An antibody aimed at this site has to cover a surface where opposite charges sit side by side among exposed hydrophobic groups, and burying a charge is costly unless a partner replaces the water it loses. The target is a glyoxalase/bleomycin resistance/dioxygenase family protein from Gammaproteobacteria. Every structure and outcome here is a computed prediction, not a laboratory measurement.

Target sequence: MDIQNQGIILNVFNFDKCVSFYKTVFNLPEMFTKIDGDFKLTCLEFGSSYLMLETGGVASESEKDISQNPTILRFNVASIQKALEHICKFDSNAKIIENDWGSIIRVIDPDGNPISIRDNSGFQRQMKI

Starting antibody Fv: VH: QVQLVQSGAEVKKPGASVKVSCKASGYTYISNDIHWVRQAPGQGLEWVGWIFMNYRLAFYAQKFRGRVTMTRDTSISTAYMELSRLRSDDTAVYYCARDYVTPKRPTNAFDPWGRGTLVTVSS VL: QAVLTQPPSVSGAPGQRVTISCTGSSSKIGDDYSVHWYQQLPGTAPKLLIYENNKRPSGVPDRFSGSKSGTSASLAITGLQAEDEADYYCQSFVYNLNASVFGGGTQLTVL

In silico complex, binder last:
């Protein structure tokens, strides 16, 4: 098998809200959008990969547990402190969580899907061990 | 049935600010985002902006950026729109409206609408 | 250029069929967008009439119908009645702007 590209398909209930959220909060550029009756998809750039948002998911008012969504989107950033300042504009309860292996910020999207923001330098140091 | 109850009419001078409220009453579901739409006398509908109820995340039409702020207080099911540096051409009825949600998904249409709040800007 | 364009007015006699167009600017909104329609009676707030091109909410008579082909959408009213005299607006969400947009509105006169 010769893998030419990779990506994530995220099925969402709140399609328009989720598209707006990822484009604005994470500044993900749109690659394309397709609407085919009740089915909608928007493909967003996601580093060297893609994040494809599609209709047909479920929403939760709080963070989904592992049985609802076993996947966590990870965004590695240059500065966790600047990321905190940015996220706090939208979620005043956002905070940096310190771990032995690195620092993260936990966020949820409009459907309650978990997101983890991480310092990239900590990740790079972790890979050398 | 969800109803949107808006604050009363306002008369303002140019340069002032106005803050309009929109309170949801009745039973509500997860998607409770509030849109604001205005209509000047004898004119069409103009979308002003949108606020997510689960975040302090609002999106504004380019025309209003820098002058409009949308906030909410979920403890009383109320959204607010504040428009600053008012001009005479800001005279309009200001409506709040909710996303129309079906059992299958939100539709990005608007239903229900509030009755509107007349804001008059005159010197 | 307007993102959604409607004729300023249409008219029809009672019992007739009228249509109201809503045309999207392909360069500003693309070809794959959903159109919603609103009726605004004089002195009242708008009311959702059609959503997602051709679907009716509960309580809307079936003499109101919608369609869309490419960048052109249409609202049709059959069996025209005096109480249909109102303003009609189309609306859509524009992903590039993260914004909703209304057409300019169409005044329907019942002769």
């Amino acid at each position: 098998m010769d893998i030419q590209n990779q990506g994530i398909i995220l099925n969402v209930f709140n399609f328009d809200k989720c598209v707006s959220f990822y484009k604005t909060v994470f500044n993900l550029p749109e690659m394309f959008t397709k609407i085919d009756g009740d089915f909608k998809l928007t493909c967003l750039e996601f580093g060297s990969s893609y994040l494809m948002l599609e209709t047909g998911g479920v929403a939760s008012e709080s963070e989904k547990d592992i049985s609802q969504n076993p996947t966590i989107l990870r965004f590695n950033v240059a500065s966790i402190q600047k990321a905190l300042e940015h996220i706090c504009k939208f979620d005043s309860n956002a905070k940096i969580i310190e771990n032995d292996w690195g620092s993260i910020i936990r966020v949820i999207d409009p459907d309650g899907n978990p997101i983890s923001i991480r310092d990239n330098s900590g990740f790079q140091r972790q890979m050398k061990i | 049935q969800v109803q949107l109850v808006q604050s009363g009419a306002e008369v303002k001078k140019p340069g002032a600010s106005v803050k309009v409220s929109c309170k949801a009453s009745g039973y509500t579901y997860i998607s409770n985002d509030i849109h604001w739409v205005r209509q000047a006398p004898g004119q069409g509908l103009e979308w002003v902006g949108w606020i997510f109820m689960n975040y302090r995340l609002a999106f504004y039409a380019q025309k209003f950026r820098g002058r409009v702020t949308m906030t909410r207080d979920t403890s009383i099911s109320t959204a607010y729109m504040e428009l600053s540096r008012l001009r005479s051409d800001d005279t309009a009825v200001y409506y709040c409206a909710r996303d129309y949600v079906t059992p299958k998904r939100p539709t990005n249409a608007f239903d229900p609408w509030g009755r509107g709040t007349l804001v008059t800007v005159s010197s | 250029q307007a993102v959604l364009t409607q004729p300023p007015s249409v008219s029809g006699a009672p019992g007739q069929r009228v249509t109201i167009s809503c045309t999207g600017s392909s360069s500003k909104i693309g070809d794959d967008y959903s159109v919603h329609w609103y009726q605004q009676l004089p002195g009242t707030a708008p009311k959702l009439l059609i959503y997602e091109n051709n679907k009716r909410p509960s309580g809307v008579p079936d003499r109101f119908s919608g369609s869309k082909s490419g960048t052109s959408a249409s609202l049709a009213i059959t069996g025209l009645q005096a109480e249909d005299e109102a303003d009609y607006y189309c609306q859509s969400f524009v992903y590039n702007l993260n914004a909703s947009v209304f057409g300019g509105g169409t005044q329907l006169t019942v002769l």

Binder residues are marked HC (heavy chain) or LC (light chain), and numbering is sequential along each chain. Each candidate is made from and compared with the parent, the best design so far.

## Candidate 1

Problem: Up, down or flat: how is HC P103F predicted to affect binding?

Solution: Down, and the parent stays. This CDR-H3 proline only grazes target F13, and the candidate has no reliable pose to inspect. Proline restricts the backbone, so it may matter for loop shape.

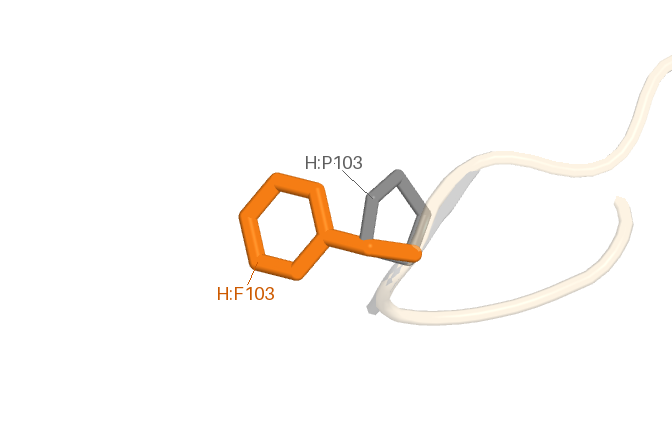
HC P103F, with the old side chain gray and the new one orange; target residues, blue elsewhere, are too distant to appear. Dashes in these pictures mark polar contacts in a single prediction; the discussion ignores those that don't recur across predictions.

## Candidate 2

Problem: Is HC T102V/R105H a threat to binding?

Solution: Yes, binding is predicted to worsen. In CDR-H3, HC T102 has no lasting contact, whereas HC R105 forms a salt bridge with target D38. Shorter, mostly neutral histidine probably cannot keep that pairing, though the candidate's placement is uncertain. Neither replacement is kept.

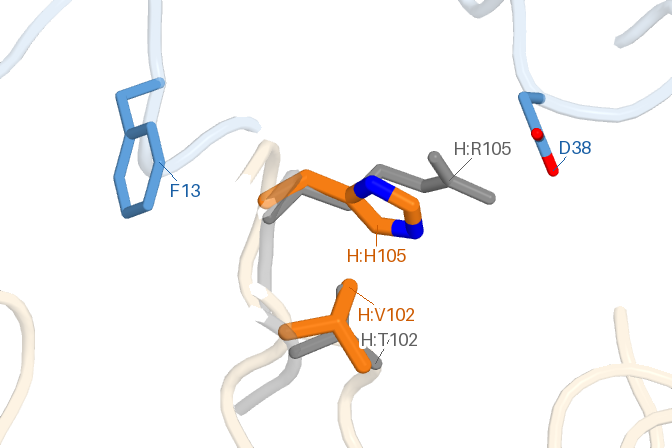
HC T102V/R105H with target F13 and D38.

## Candidate 3

Problem: With HC F59R/LC Y33P, does binding go down?

Solution: Yes, predicted binding drops, so the parent stands. HC F59 in CDR-H2 rests on target helix residues S20 and T24, and LC Y33 in CDR-L1 brushes target I35. No dependable pose emerges to show whether the added charge or the backbone-constraining proline is responsible.

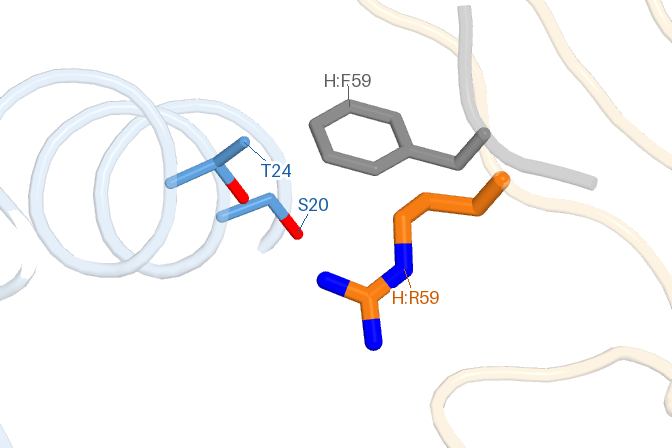
HC F59R with target S20 and T24.

## Candidate 4

Problem: What is HC I30T/LC N98Y likely to do to binding?

Solution: The prediction is diminished binding, and both are dropped. HC I30 in CDR-H1 leans on target E61, while LC N98 in CDR-L3 skims target S20, K23 and T24. Threonine offers less hydrophobic surface and tyrosine could crowd the helix, but without a trustworthy pose both ideas remain guesses.

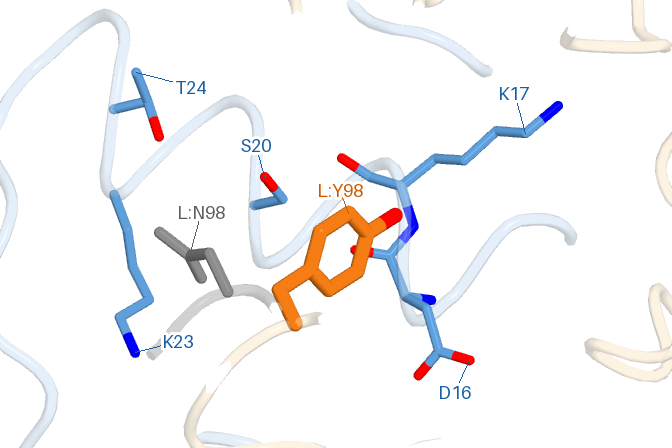
LC N98Y with target D16, K17, S20, K23 and T24.

## Candidate 5

Problem: What is the expected effect of HC R105K/LC Y33L?

Solution: It is expected to diminish binding, leaving the parent in place. Lysine keeps the charge that HC R105 presents to target D38, but lacks arginine's broad hydrogen-bonding tip. Leucine removes the ring near target I35. The candidate cannot be placed confidently, so neither replacement can be singled out.

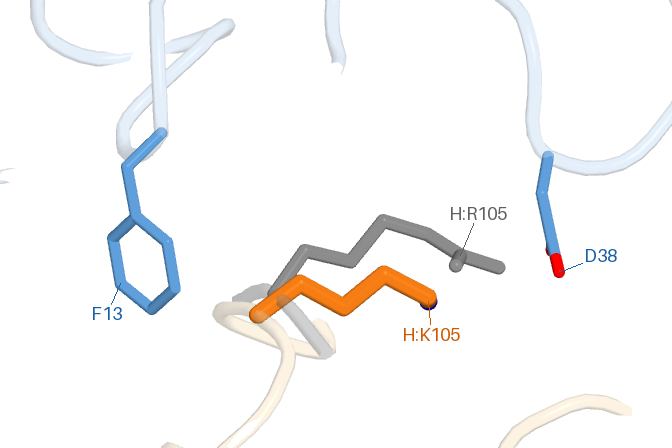
HC R105K with target F13 and D38.

## Candidate 6

Problem: Does HC T102R/LC Y95E leave predicted binding up, down or flat?

Solution: Down, so neither is retained. HC T102 has no steady partner, but LC Y95 in CDR-L3 lies against target F15, D16, T33 and I35 and hydrogen-bonds to D16. Glutamate plausibly sacrifices that packing and repels D16, although the new pose is unresolved and the arginine may contribute.

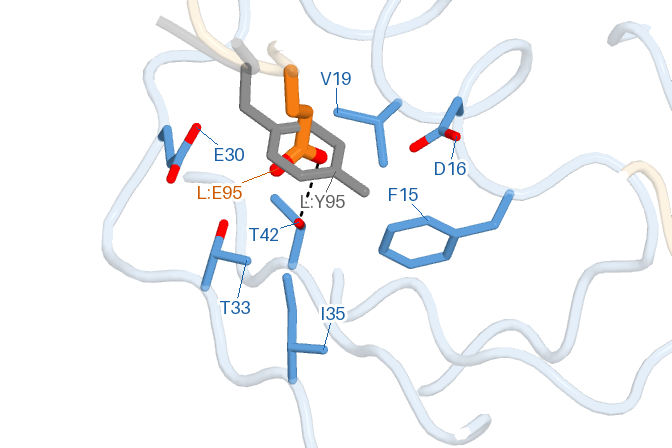
LC Y95E with target residues including F15, D16, T33 and I35.

## Candidate 7

Problem: Should we worry about binding with HC D33S/R56M?

Solution: Yes, it is predicted to weaken, and the parent remains. HC D33 in CDR-H1 forms a salt bridge with target K17, which serine cannot supply. HC R56 in CDR-H2 hydrogen-bonds to the target backbone at C88 and F90. Lost polar contacts are a reasonable inference, but no reliable structure confirms it.

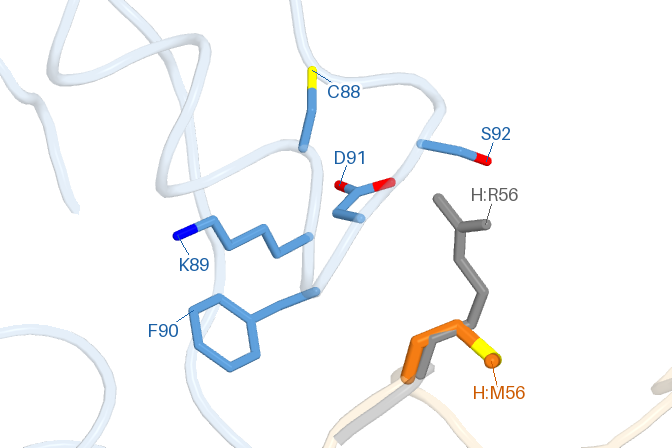
HC R56M with target C88 through S92.

## Candidate 8

Problem: If HC P106A is introduced, does binding go down?

Solution: No, predicted binding rises greatly, and this becomes the parent. Alanine preserves this CDR-H3 position's packing against target F13 and N14 and adds a backbone-to-backbone hydrogen bond with F13. HC V101 also settles against that ring. Unlike proline, alanine has a backbone NH to donate and more conformational freedom, which probably lets the loop fit the target more closely.

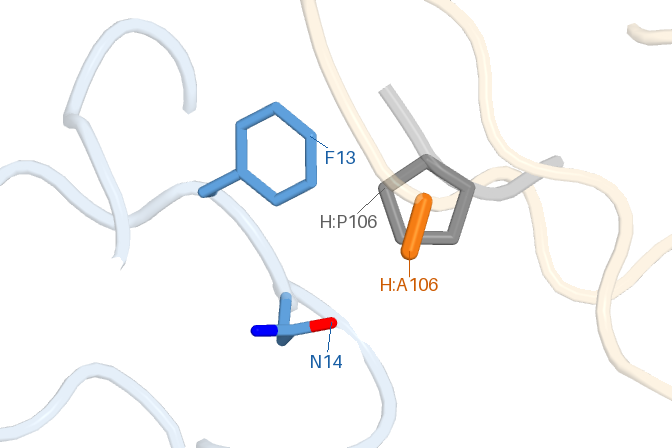
HC P106A with target F13 and N14.

## Candidate 9

Problem: What is HC P103Y/LC D32E likely to do to predicted binding?

Solution: Likely diminish it, so both are discarded. HC Y103 grazes target F13 just as proline does. In the parent, LC D32 in CDR-L1 pairs with target K34 and packs against I35; the longer glutamate merely brushes target T33 and I35. The lost salt bridge may matter, as may losing the proline again.

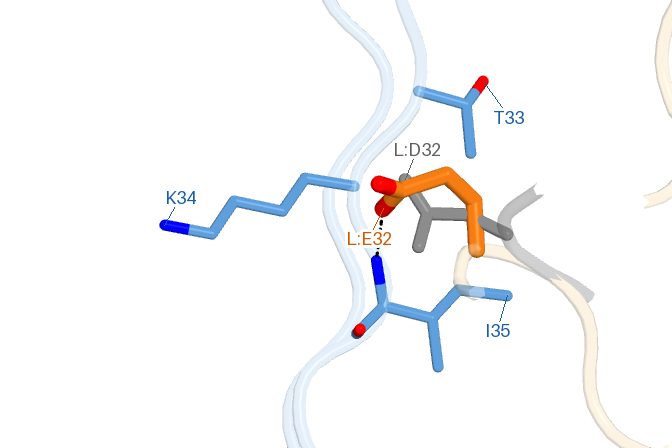
LC D32E with target T33, K34 and I35.

## Candidate 10

Problem: Briefly, what effect is expected from HC R56L/L57V?

Solution: Essentially none on predicted binding, and the parent stays. HC L56 lacks arginine's hydrogen bonds to target C88 and F90, while HC V57 touches target F90 and D91 instead of F21 and F90. The antibody shifts, and new contacts, including a hydrogen bond from HC H35 to target K17, may offset the losses.

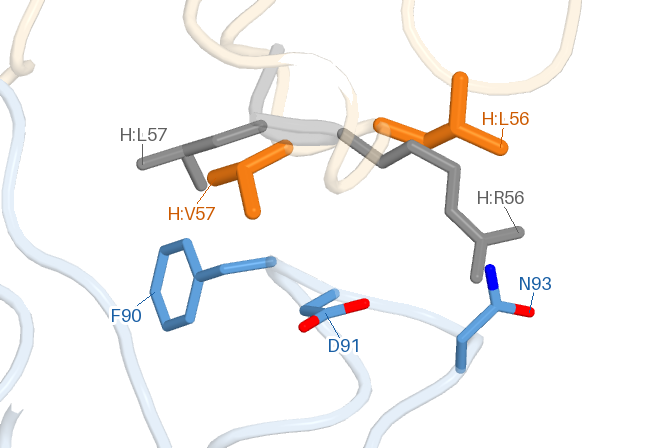
HC R56L/L57V with target F90, D91 and N93, the old binder overlaid on the new pose.

## Candidate 11

Problem: Up, down or flat: where does HC Y29N/F59Q take predicted binding?

Solution: Roughly flat, so neither carries forward. HC N29 in CDR-H1 retains little of tyrosine's contact with target E61, and HC Q59 lets go of target S20 and T24. The pose moves again, possibly compensating as HC H35 bonds to target K17 and HC M53 meets target A59 and S60.

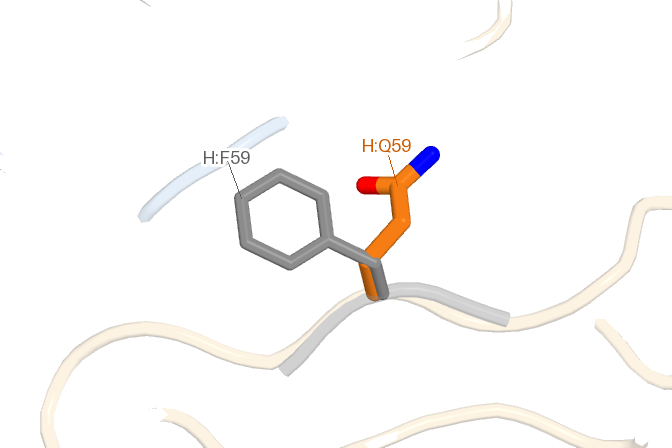
HC F59Q, the old binder overlaid on the new pose, with no target residue near enough to draw.

## Candidate 12

Problem: Does HC T107N put binding at risk?

Solution: No, it seems to leave predicted binding alone, and the parent is retained. This CDR-H3 threonine only skims target D16 and K40, and asparagine finds no steady partner. HC R105 gains contacts with target F13, D38 and T55 while HC N108 loses its hydrogen bond to target D16, perhaps an even trade.

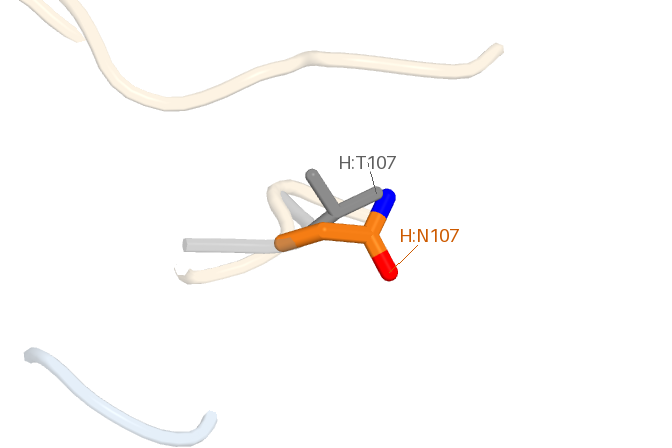
HC T107N, with no target residue within drawing range.

## Candidate 13

Problem: With LC N96S/N98S, does binding fall?

Solution: No, it is predicted to rise, and both CDR-L3 replacements join the parent. LC S96, like asparagine, scarcely reaches target K23 and E30. LC S98 keeps the hydrogen bond to target S20 with less packing. Meanwhile HC W50 gains contact with S20, and HC D99 forms a salt bridge with target K17. The smaller side chains may together make room for this fit.

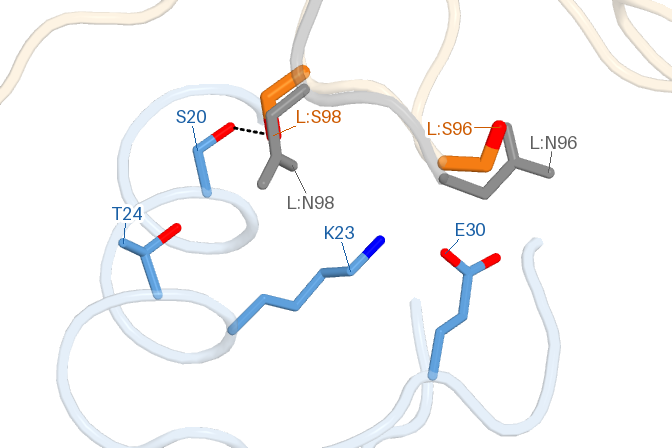
LC N96S/N98S with target S20, K23, T24 and E30.

## Candidate 14

Problem: How is HC W50F/LC Y95K likely to change binding?

Solution: It is predicted to weaken it, so the parent holds. HC F50 still touches target K17 but loses S20. LC K95 forms a salt bridge with target D16, yet gives up tyrosine's packing against F15, T33 and I35. The pose shifts, and HC R56 loses target F90. One new charge pair apparently cannot repay so much lost contact.

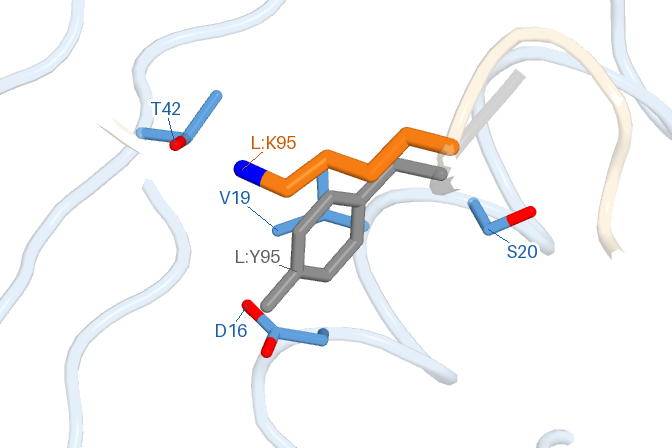
LC Y95K with target D16, V19, S20 and T42, the old binder overlaid on the new pose.

## Candidate 15

Problem: What is the expected effect of HC N108H/LC S96Y?

Solution: It is expected to diminish binding severely, and neither is kept. HC N108 in CDR-H3 hydrogen-bonds to target D16, and LC S96 lies near target K23 and E30. Two bulkier rings could crowd the interface, but there is no credible pose to explain the loss.

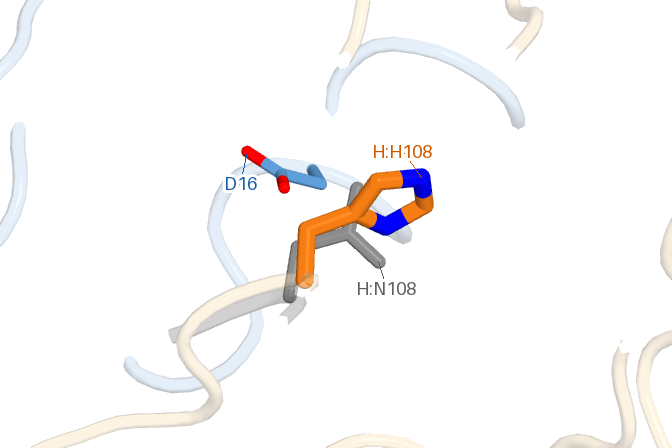
HC N108H with target D16.

## Candidate 16

Problem: Is predicted binding up, down or flat with HC I30L/N108D?

Solution: Up, making this the parent. HC L30 keeps the packing against target F13 that isoleucine has by now, but loses a backbone hydrogen bond to target N14. HC D108 trades the hydrogen bond to target D16 for a salt bridge with target K40, which also bonds to LC Y95. These gains may outweigh the repulsion from D16 and the loss of LC D32's contacts with target K34 and I35, though neither replacement is tested alone.

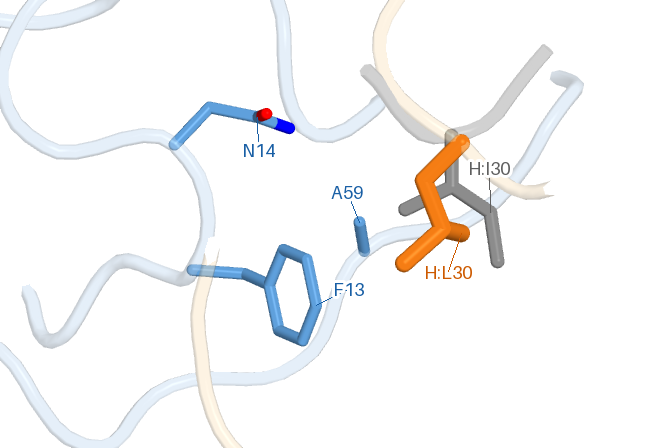
HC I30L with target F13, N14 and A59.

## Candidate 17

Problem: Is HC D99E a concern for binding?

Solution: No, predicted binding stays about the same, and aspartate is retained. The longer CDR-H3 side chain loses the salt bridge with target K17 and approaches the like charge of target D16. These contacts do not explain the neutral result.

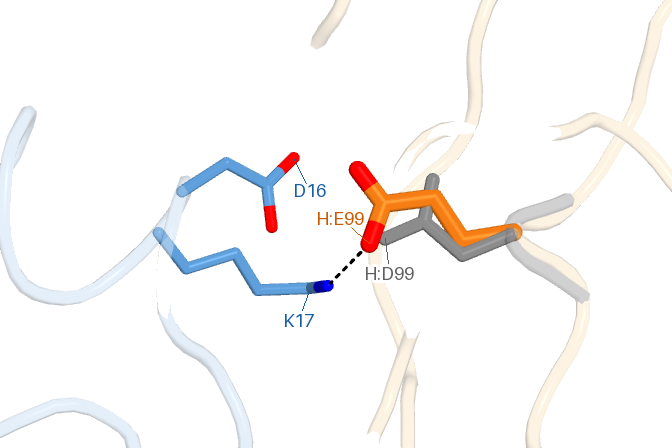
HC D99E with target D16 and K17.

## What the predictions favor

The best design is candidate 16, which carries HC I30L/P106A/N108D and LC N96S/N98S. It has a confidently modelled interface and is predicted to bind far better than the start.

Final sequence: VH: QVQLVQSGAEVKKPGASVKVSCKASGYTYLSNDIHWVRQAPGQGLEWVGWIFMNYRLAFYAQKFRGRVTMTRDTSISTAYMELSRLRSDDTAVYYCARDYVTPKRATDAFDPWGRGTLVTVSS VL: QAVLTQPPSVSGAPGQRVTISCTGSSSKIGDDYSVHWYQQLPGTAPKLLIYENNKRPSGVPDRFSGSKSGTSASLAITGLQAEDEADYYCQSFVYSLSASVFGGGTQLTVL

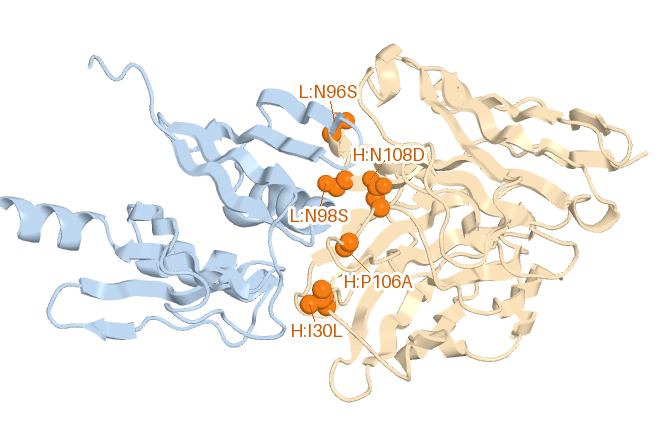
The final complex, with the target pale blue, the binder pale orange and side chains that differ from the start as orange spheres.

Around target F13, the predictions favor aliphatic side chains at HC 30 and 101 and, most clearly, alanine at HC 106 with its backbone free to hydrogen-bond. They favor aromatic packing from LC Y95 across target F15, D16, T33 and I35, and from HC W50 against target K17 and S20, with small serines at LC 96 and 98. HC Y55 also covers target F21 and P110, though it is never varied.

The favored design matches charges locally: HC D33 and D99 face target K17, HC D108 faces target K40, and HC R105 faces target D38. The contacts of HC 56, 57, 59 and 99 appear more negotiable.

The predictions argue against an aromatic ring in place of HC P103. More tentatively, because the evidence comes from paired replacements, they argue against either charge at LC 95, bulky rings at LC 96, LC 98 or HC 108, and giving up HC D33 or R105.